Nanobody designs against the potassium binding protein Kbp

Target sequence: MGFWDFLHGSGKKLETETPDAAPTPAVLKKEVSDLGLDTTGLEIKVEGDKVKLEGQAVSPEVKEKVILAVGNVQGVASVEAEDEPNAPAPRFHTVKKGETLSHIAKAELGHANRYMDIFEANRPMLSQPDEIYPGQVLRIPQAA

Starting nanobody, numbered sequentially like the target: EVQLVESGGGLVQAGGSLRLSCVASGITVEDENLAWYRQPPGNERDWVATINDGGTYYADSVKGRFTVSRDNAKNTLYLQMNSLEPEDTATYYCWDHFREIWGQGTLVTVSS

Computed backbone of the complex, before any changes:
Amino acid sequence: MGFWDFLHGSGKKLETETPDAAPTPAVLKKEVSDLGLDTTGLEIKVEGDKVKLEGQAVSPEVKEKVILAVGNVQGVASVEAEDEPNAPAPRFHTVKKGETLSHIAKAELGHANRYMDIFEANRPMLSQPDEIYPGQVLRIPQAA
Amino acid sequence: EVQLVESGGGLVQAGGSLRLSCVASGITVEDENLAWYRQPPGNERDWVATINDGGTYYADSVKGRFTVSRDNAKNTLYLQMNSLEPEDTATYYCWDHFREIWGQGTLVTVSS
Repeated sequence: MGFWDFLHGSGKKLETETPDAAPTPAVLKKEVSDLGLDTTGLEIKVEGDKVKLEGQAVSPEVKEKVILAVGNVQGVASVEAEDEPNAPAPRFHTVKKGETLSHIAKAELGHANRYMDIFEANRPMLSQPDEIYPGQVLRIPQAA
Repeated sequence: EVQLVESGGGLVQAGGSLRLSCVASGITVEDENLAWYRQPPGNERDWVATINDGGTYYADSVKGRFTVSRDNAKNTLYLQMNSLEPEDTATYYCWDHFREIWGQGTLVTVSS
């Protein structure tokens, strides 16, 4: 069972029943589907500010993207999901104030000019390479 | 200091083509992660295309129609825009992600 923390007060604003709660499972599933991510095999459950992903994604990459798509939603403080057997643990980075993708690429991949690798690893949740925010959690690609 | 100067914009009919240029000074286009952005009238800037050592990257809305390239000898970034549509109307900017520097922009107007 994997468990990831997110900044409760930051992230994409979606319709919620109360200001401090996570969106409903239906709202979260719609968001994920609107991004074009394949939720086949996954069920989304919500308890307060915690999101639980049950089942198996079509791939480890899709699962990581779904975790980030729901976790970077305002009102979500954590995401819990079943472990992926025989897959490497996810590599996530929380954006710090003042960071750009090139700063993160320098720190995480050793080369600032690899920032497009991070952008591509977070498509379609990221649509603009220059639009990231403090507290956003990003997927760092594995070594090619 | 570092400057990025865009040119090649103008008025073109739908279905037409234009080639934009971004001349860099104070940096080497070969060594930098340069990108094209555009700002449609009344809207925010949108990413269009990027070229770096890993290859070329495109927004879904322009893939297959636009080609980004660079000429290291002229220190110039290019955007070849084909099959232009009215929604491609925008001010086009080049941008240095590493230094966070924008050019002044060049206006492209696509009429129907």

All structures and changes in binding described here are computational predictions, unconfirmed by experiment.

The first candidate makes the replacements T50V, D53T and F98S in the starting nanobody, the initial template. Thr50 in CDR2 rests against target Met116, Asp53 grazes target Asn113, and Phe98 in CDR3 touches target Ala112. Computed binding goes down, and no reliable pose emerges. Losing the phenyl ring may cost packing, but the three effects cannot be separated.

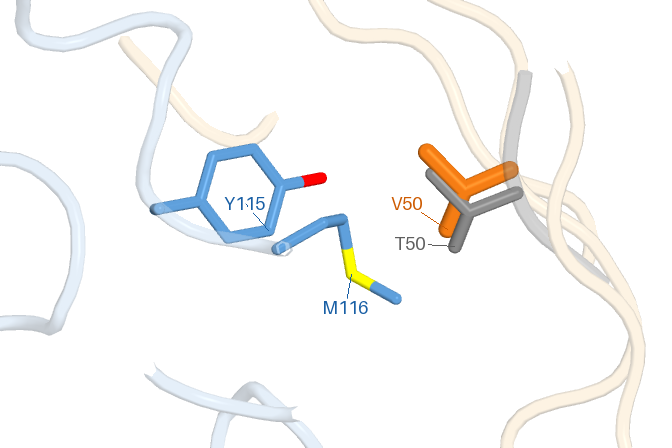
T50V beside target Tyr115 and Met116, with the old side chain gray, the new one orange and target residues blue. The close-ups each come from a single predicted structure, whose polar contacts are dashed; a bond that most other predictions lack is treated as absent in the text.

Y57D replaces a CDR2 tyrosine that lies against Met116 and Glu120 on a target helix. Computed binding goes down sharply, with no trustworthy pose. Aspartate probably cannot cover the methionine as a ring does, and it brings negative charge toward an acidic surface.

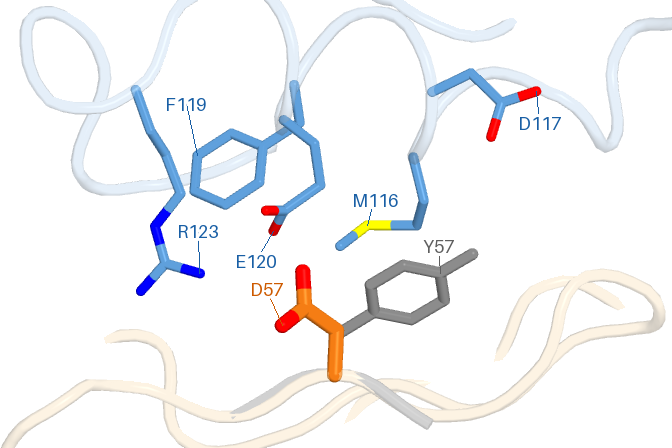
Y57D, overlaid on the template's pose, near target Met116, Asp117 and Glu120.

Y57N changes the same tyrosine, together with Y58H at a neighbor whose backbone hydrogen-bonds to target Arg123. The result is a large drop in computed binding and an uncertain pose. Asparagine is neutral, so losing the ring may be harmful in itself, though His58 could contribute.

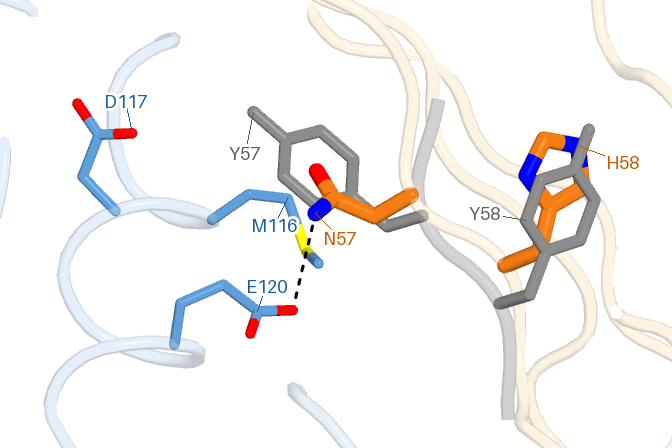
Y57N and Y58H near target Met116, Asp117 and Glu120.

Next come N52L, at a CDR2 residue that brushes target Asn113 and Met116, and F98P, at the ring touching target Ala112. Computed binding falls steeply, and the nanobody has no dependable placement. Proline may distort CDR3, or leucine may suit its partly polar surroundings poorly.

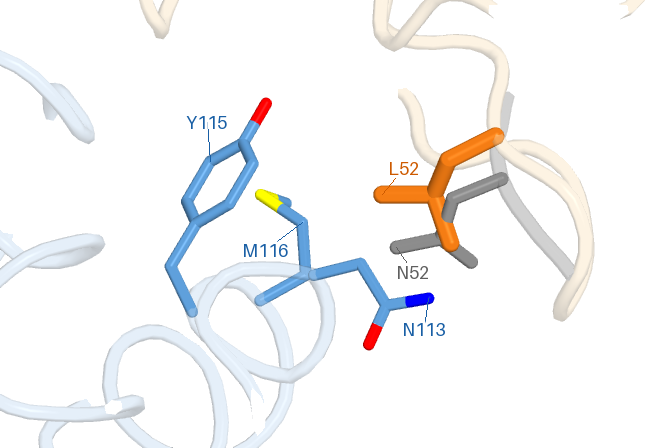
N52L near target Asn113, Tyr115 and Met116.

T50V and N52R together alter two residues beside target Met116, the second also close to target Asn113. Again computed binding goes far down, without a credible pose. Arginine may be too long for this spot, while valine removes the threonine hydroxyl.

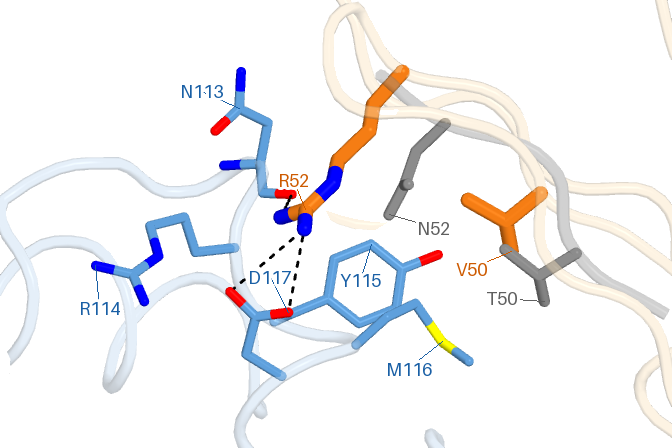
N52R and T50V beside target residues Asn113 through Asp117.

Y57R puts a positive charge in place of the ring contacting target Met116 and Glu120. Computed binding goes down heavily, leaving the pose unresolved. Arginine could in principle pair with the glutamate, but that apparently cannot substitute for tyrosine's packing.

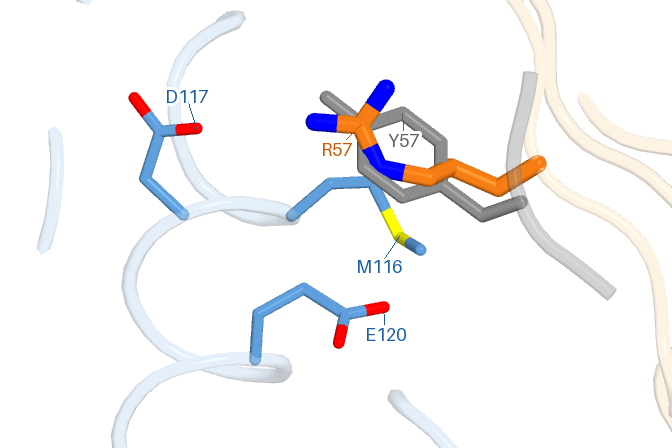
Y57R near target Met116, Asp117 and Glu120.

Y57K places lysine over the same target residues. The loss in computed binding is large, and no reliable pose is found. A flexible chain probably makes a poor cover for target Met116, whatever its charge.

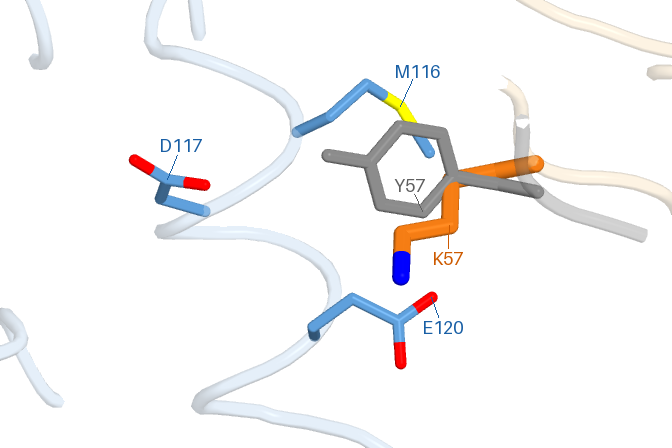
Y57K near target Met116, Asp117 and Glu120.

Another candidate combines N33W, A59M and E100D. Asn33 in CDR1 contacts target Asn113 and Tyr115, Ala59 grazes target Arg123, and Glu100 touches target Thr100. Computed binding drops a long way, with no convincing pose. Crowding by tryptophan is plausible, although it is not tested alone.

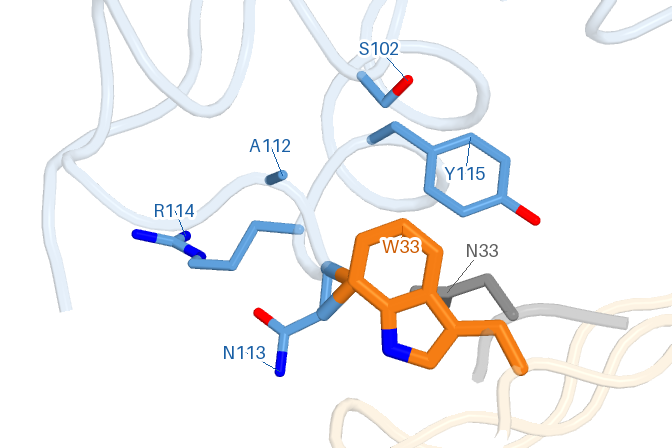
N33W near target Ser102, Asn113 and Tyr115.

G54Y, Y58D and H97W follow. Gly54 has no steady contact, Tyr58 bonds through its backbone to target Arg123, and His97 in CDR3 touches target Tyr115 and hydrogen-bonds to the backbone of target Ser102. Computed binding goes up, and this candidate becomes the template. Tyr54 meets target Asn113 and Arg114, while Asp58 keeps the backbone bond. Trp97 hydrogen-bonds to target Ser102 and spans target Tyr115, Pro129 and Asp130. Elsewhere, the nanobody's Asn33 trades packing for a hydrogen bond with target Asn113, and its Glu100 leaves target Thr100. Broader coverage by the new rings may explain the gain, but no replacement can be credited individually.

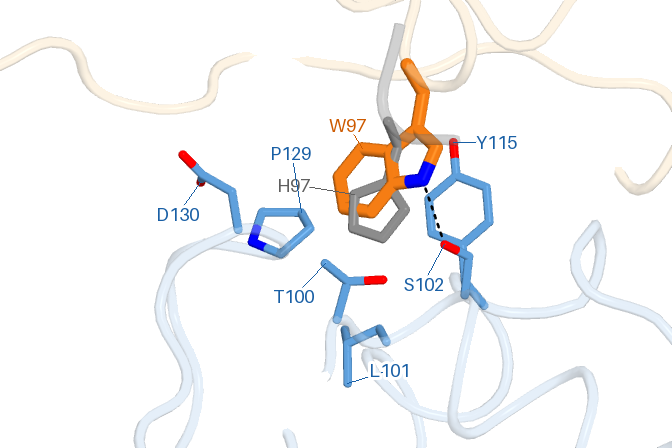
H97W among target Ser102, Tyr115, Pro129 and Asp130.

On this template, N52S, Y57R and D58E change the asparagine skimming target Asn113, Tyr115 and Met116, the tyrosine over target Met116 and Glu120, and the aspartate bonded to target Arg123. Computed binding goes down sharply and the pose becomes uncertain. Y57R did this alone earlier, so it may be sufficient here.

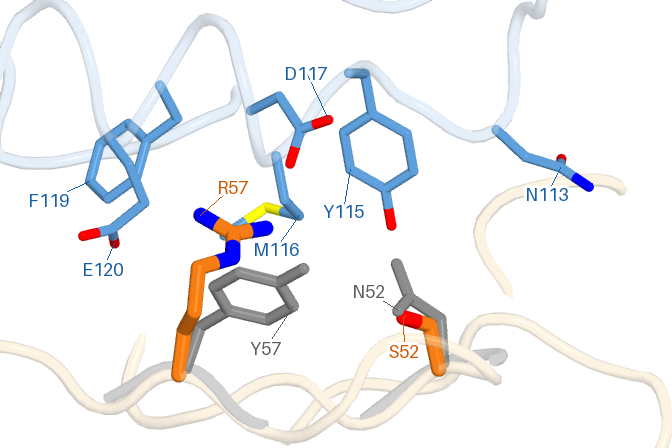
Y57R and N52S, overlaid on the template's pose, near target Asn113, Met116 and Glu120.

Y54M replaces the ring lying against target Asn113 and Arg114. Up goes computed binding, and Met54 is carried into the template. The methionine makes only a glancing contact with target Asp117, so the contacts do not explain the gain.

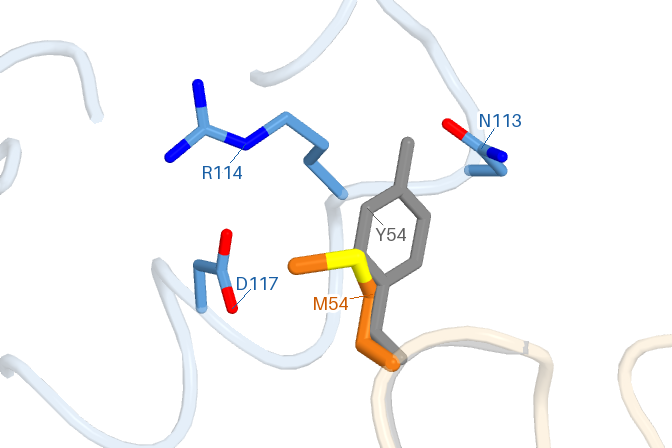
Y54M near target Asn113, Arg114 and Asp117.

N33Q lengthens a residue that now touches and hydrogen-bonds to target Tyr115, while Y57V removes the ring from target Met116 and Glu120. Computed binding falls far below the template's, with no dependable pose. Valine is hydrophobic but probably too small to stand in for tyrosine, and glutamine may add to the loss.

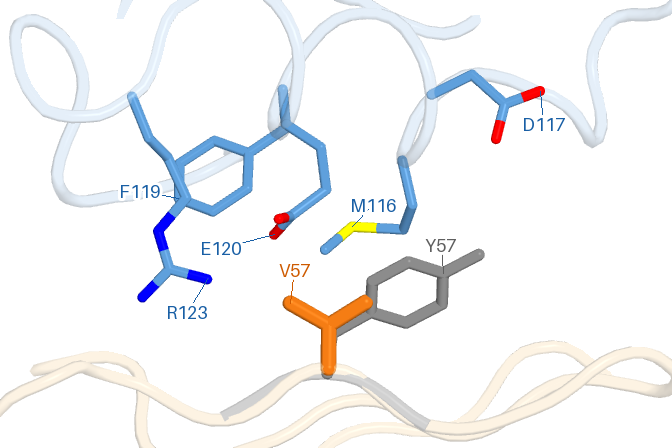
Y57V, overlaid on the template's pose, near target Met116, Asp117 and Glu120.

T50F and W97R change the threonine against target Met116 and the tryptophan reaching from target Ser102 and Tyr115 to Pro129 and Asp130. A steep decline in computed binding follows, and the pose is unresolved. Phenylalanine may overfill its space, or arginine may fail to reproduce the indole's broad contact.

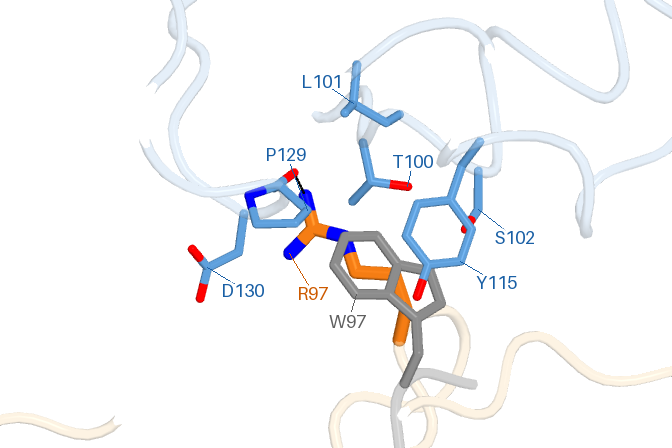
W97R among target Ser102, Tyr115, Pro129 and Asp130.

M54F and A59M replace residues that lightly touch target Asp117 and Arg123, respectively. Computed binding stays about level, and the template is kept. Phe54 contacts target His111, Asn113 and Arg114, Met59 still only grazes target Arg123, and the nanobody's Asn33 loses its hydrogen bond to target Tyr115. The gains and losses may cancel.

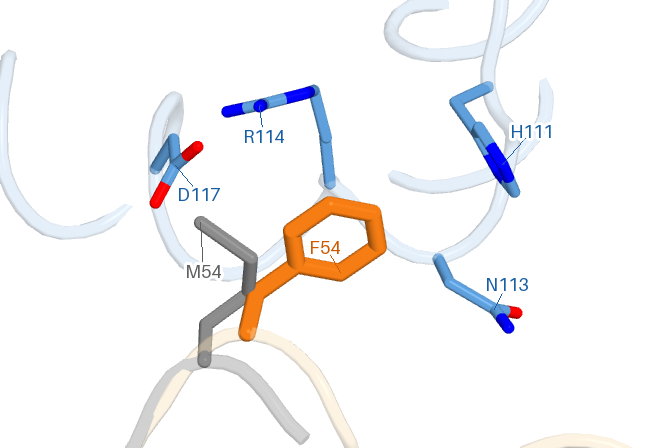
M54F near target His111, Asn113, Arg114 and Asp117.

N33S shortens the residue hydrogen-bonded to target Tyr115, and R99K changes a CDR3 residue with no steady target contact. Computed binding goes up, so both enter the template. Ser33 retains the bond and the packing, Lys99 makes no lasting contact, and the nanobody's Tyr57 gains a hydrogen bond to target Asp117. The smaller serine may let the interface settle, though a contribution from lysine cannot be excluded.

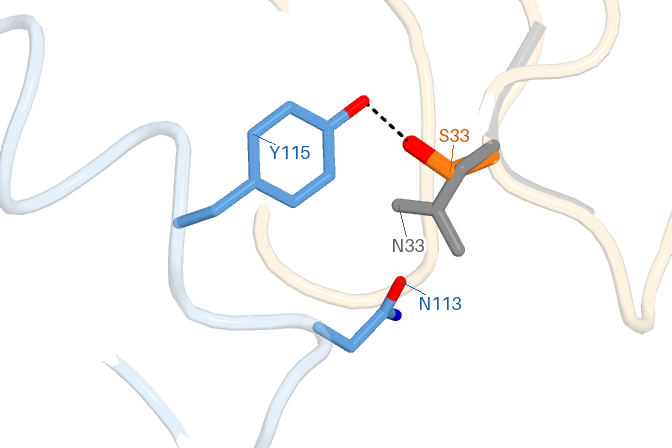
N33S near target Asn113 and Tyr115.

Y57E replaces the tyrosine that now bonds to target Asp117 as well as covering target Met116 and Glu120. Computed binding goes down by a wide margin, with no credible pose. Glutamate gives up the ring and hydroxyl and is probably repelled by the target's acids.

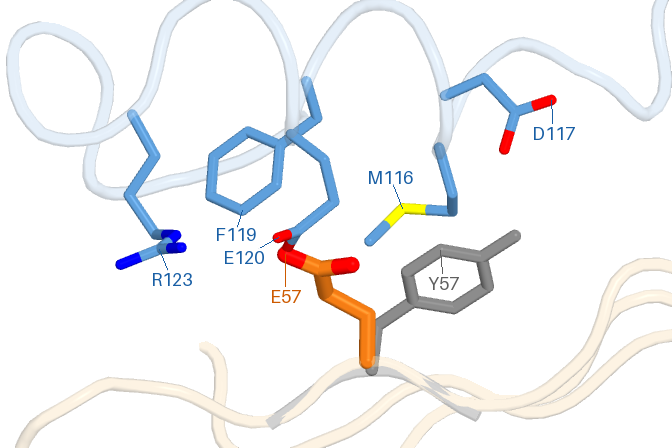
Y57E, overlaid on the template's pose, near target Met116, Asp117 and Glu120.

S33N, M54V and W97H alter the serine bonded to target Tyr115, the methionine now against target Arg114, and the tryptophan spanning target Ser102, Tyr115, Pro129 and Asp130. Computed binding drops greatly. Asn33 touches target Tyr115 without a hydrogen bond, and Val54 only brushes target Asp117. His97 keeps a bond to target Ser102 and contact with Tyr115 but reaches neither Pro129 nor Asp130. The nanobody also loses hydrogen bonds from Tyr37 to target Asp130 and from Tyr57 to target Asp117. The interface seems to loosen at several points, with no single cause isolated.

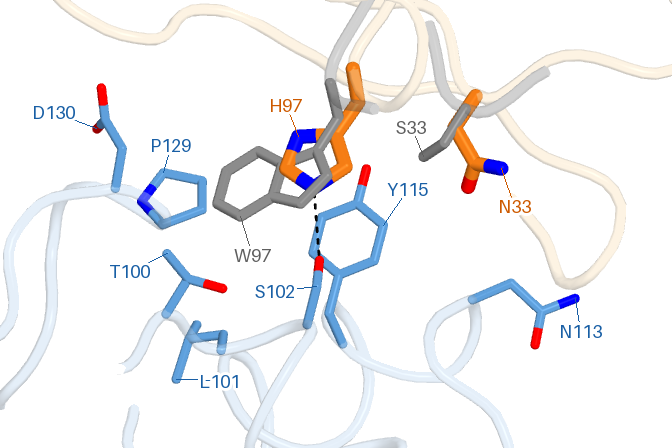
W97H and S33N near target Ser102, Tyr115, Pro129 and Asp130.

The best design overall is the template carrying N33S, G54M, Y58D, H97W and R99K. Its computed binding is far above that of the start, and its interface is predicted with confidence.

Final sequence: EVQLVESGGGLVQAGGSLRLSCVASGITVEDESLAWYRQPPGNERDWVATINDMGTYDADSVKGRFTVSRDNAKNTLYLQMNSLEPEDTATYYCWDWFKEIWGQGTLVTVSS

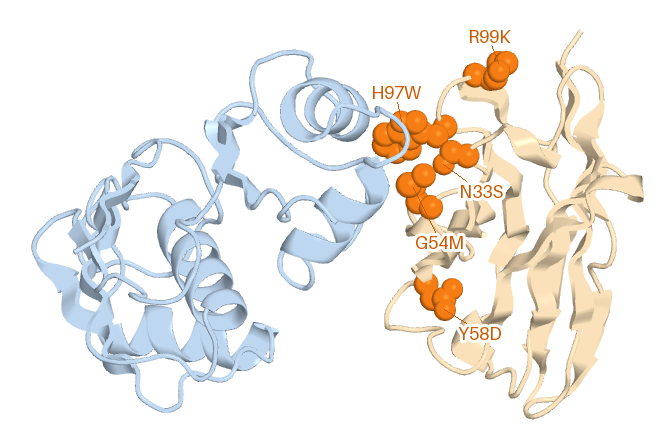
The final complex, with the target pale blue, the nanobody pale orange and side chains that differ from the start as orange spheres.

The predictions favor a binder that covers target Met116 and Tyr115 with aromatic rings and adds hydrogen bonds around them. The clearest preference is for the nanobody's Tyr57, over target Met116 and Glu120 and bonded to Asp117. Every candidate that replaces it loses heavily, although no other aromatic residue is tried. With less direct evidence, the predictions favor Trp97 between target Ser102 and Pro129, Phe98 against target Ala112 and Tyr115, and a small polar residue such as Ser33 bonded to target Tyr115. Position 54 is more permissive, with methionine ahead of tyrosine and phenylalanine apparently comparable to methionine.

Other nanobody contacts persist without being tested: Trp47 against target Met116, Phe119 and Pro129, Tyr37 hydrogen-bonded to target Asp130, and Asp60 in a salt bridge with target Arg123. The predictions argue most strongly against charged side chains of either sign at nanobody position 57. They also discourage bulk at positions 33, 50 and 52 and loss of the rings at 97 and 98, though these cautions rest on combined replacements.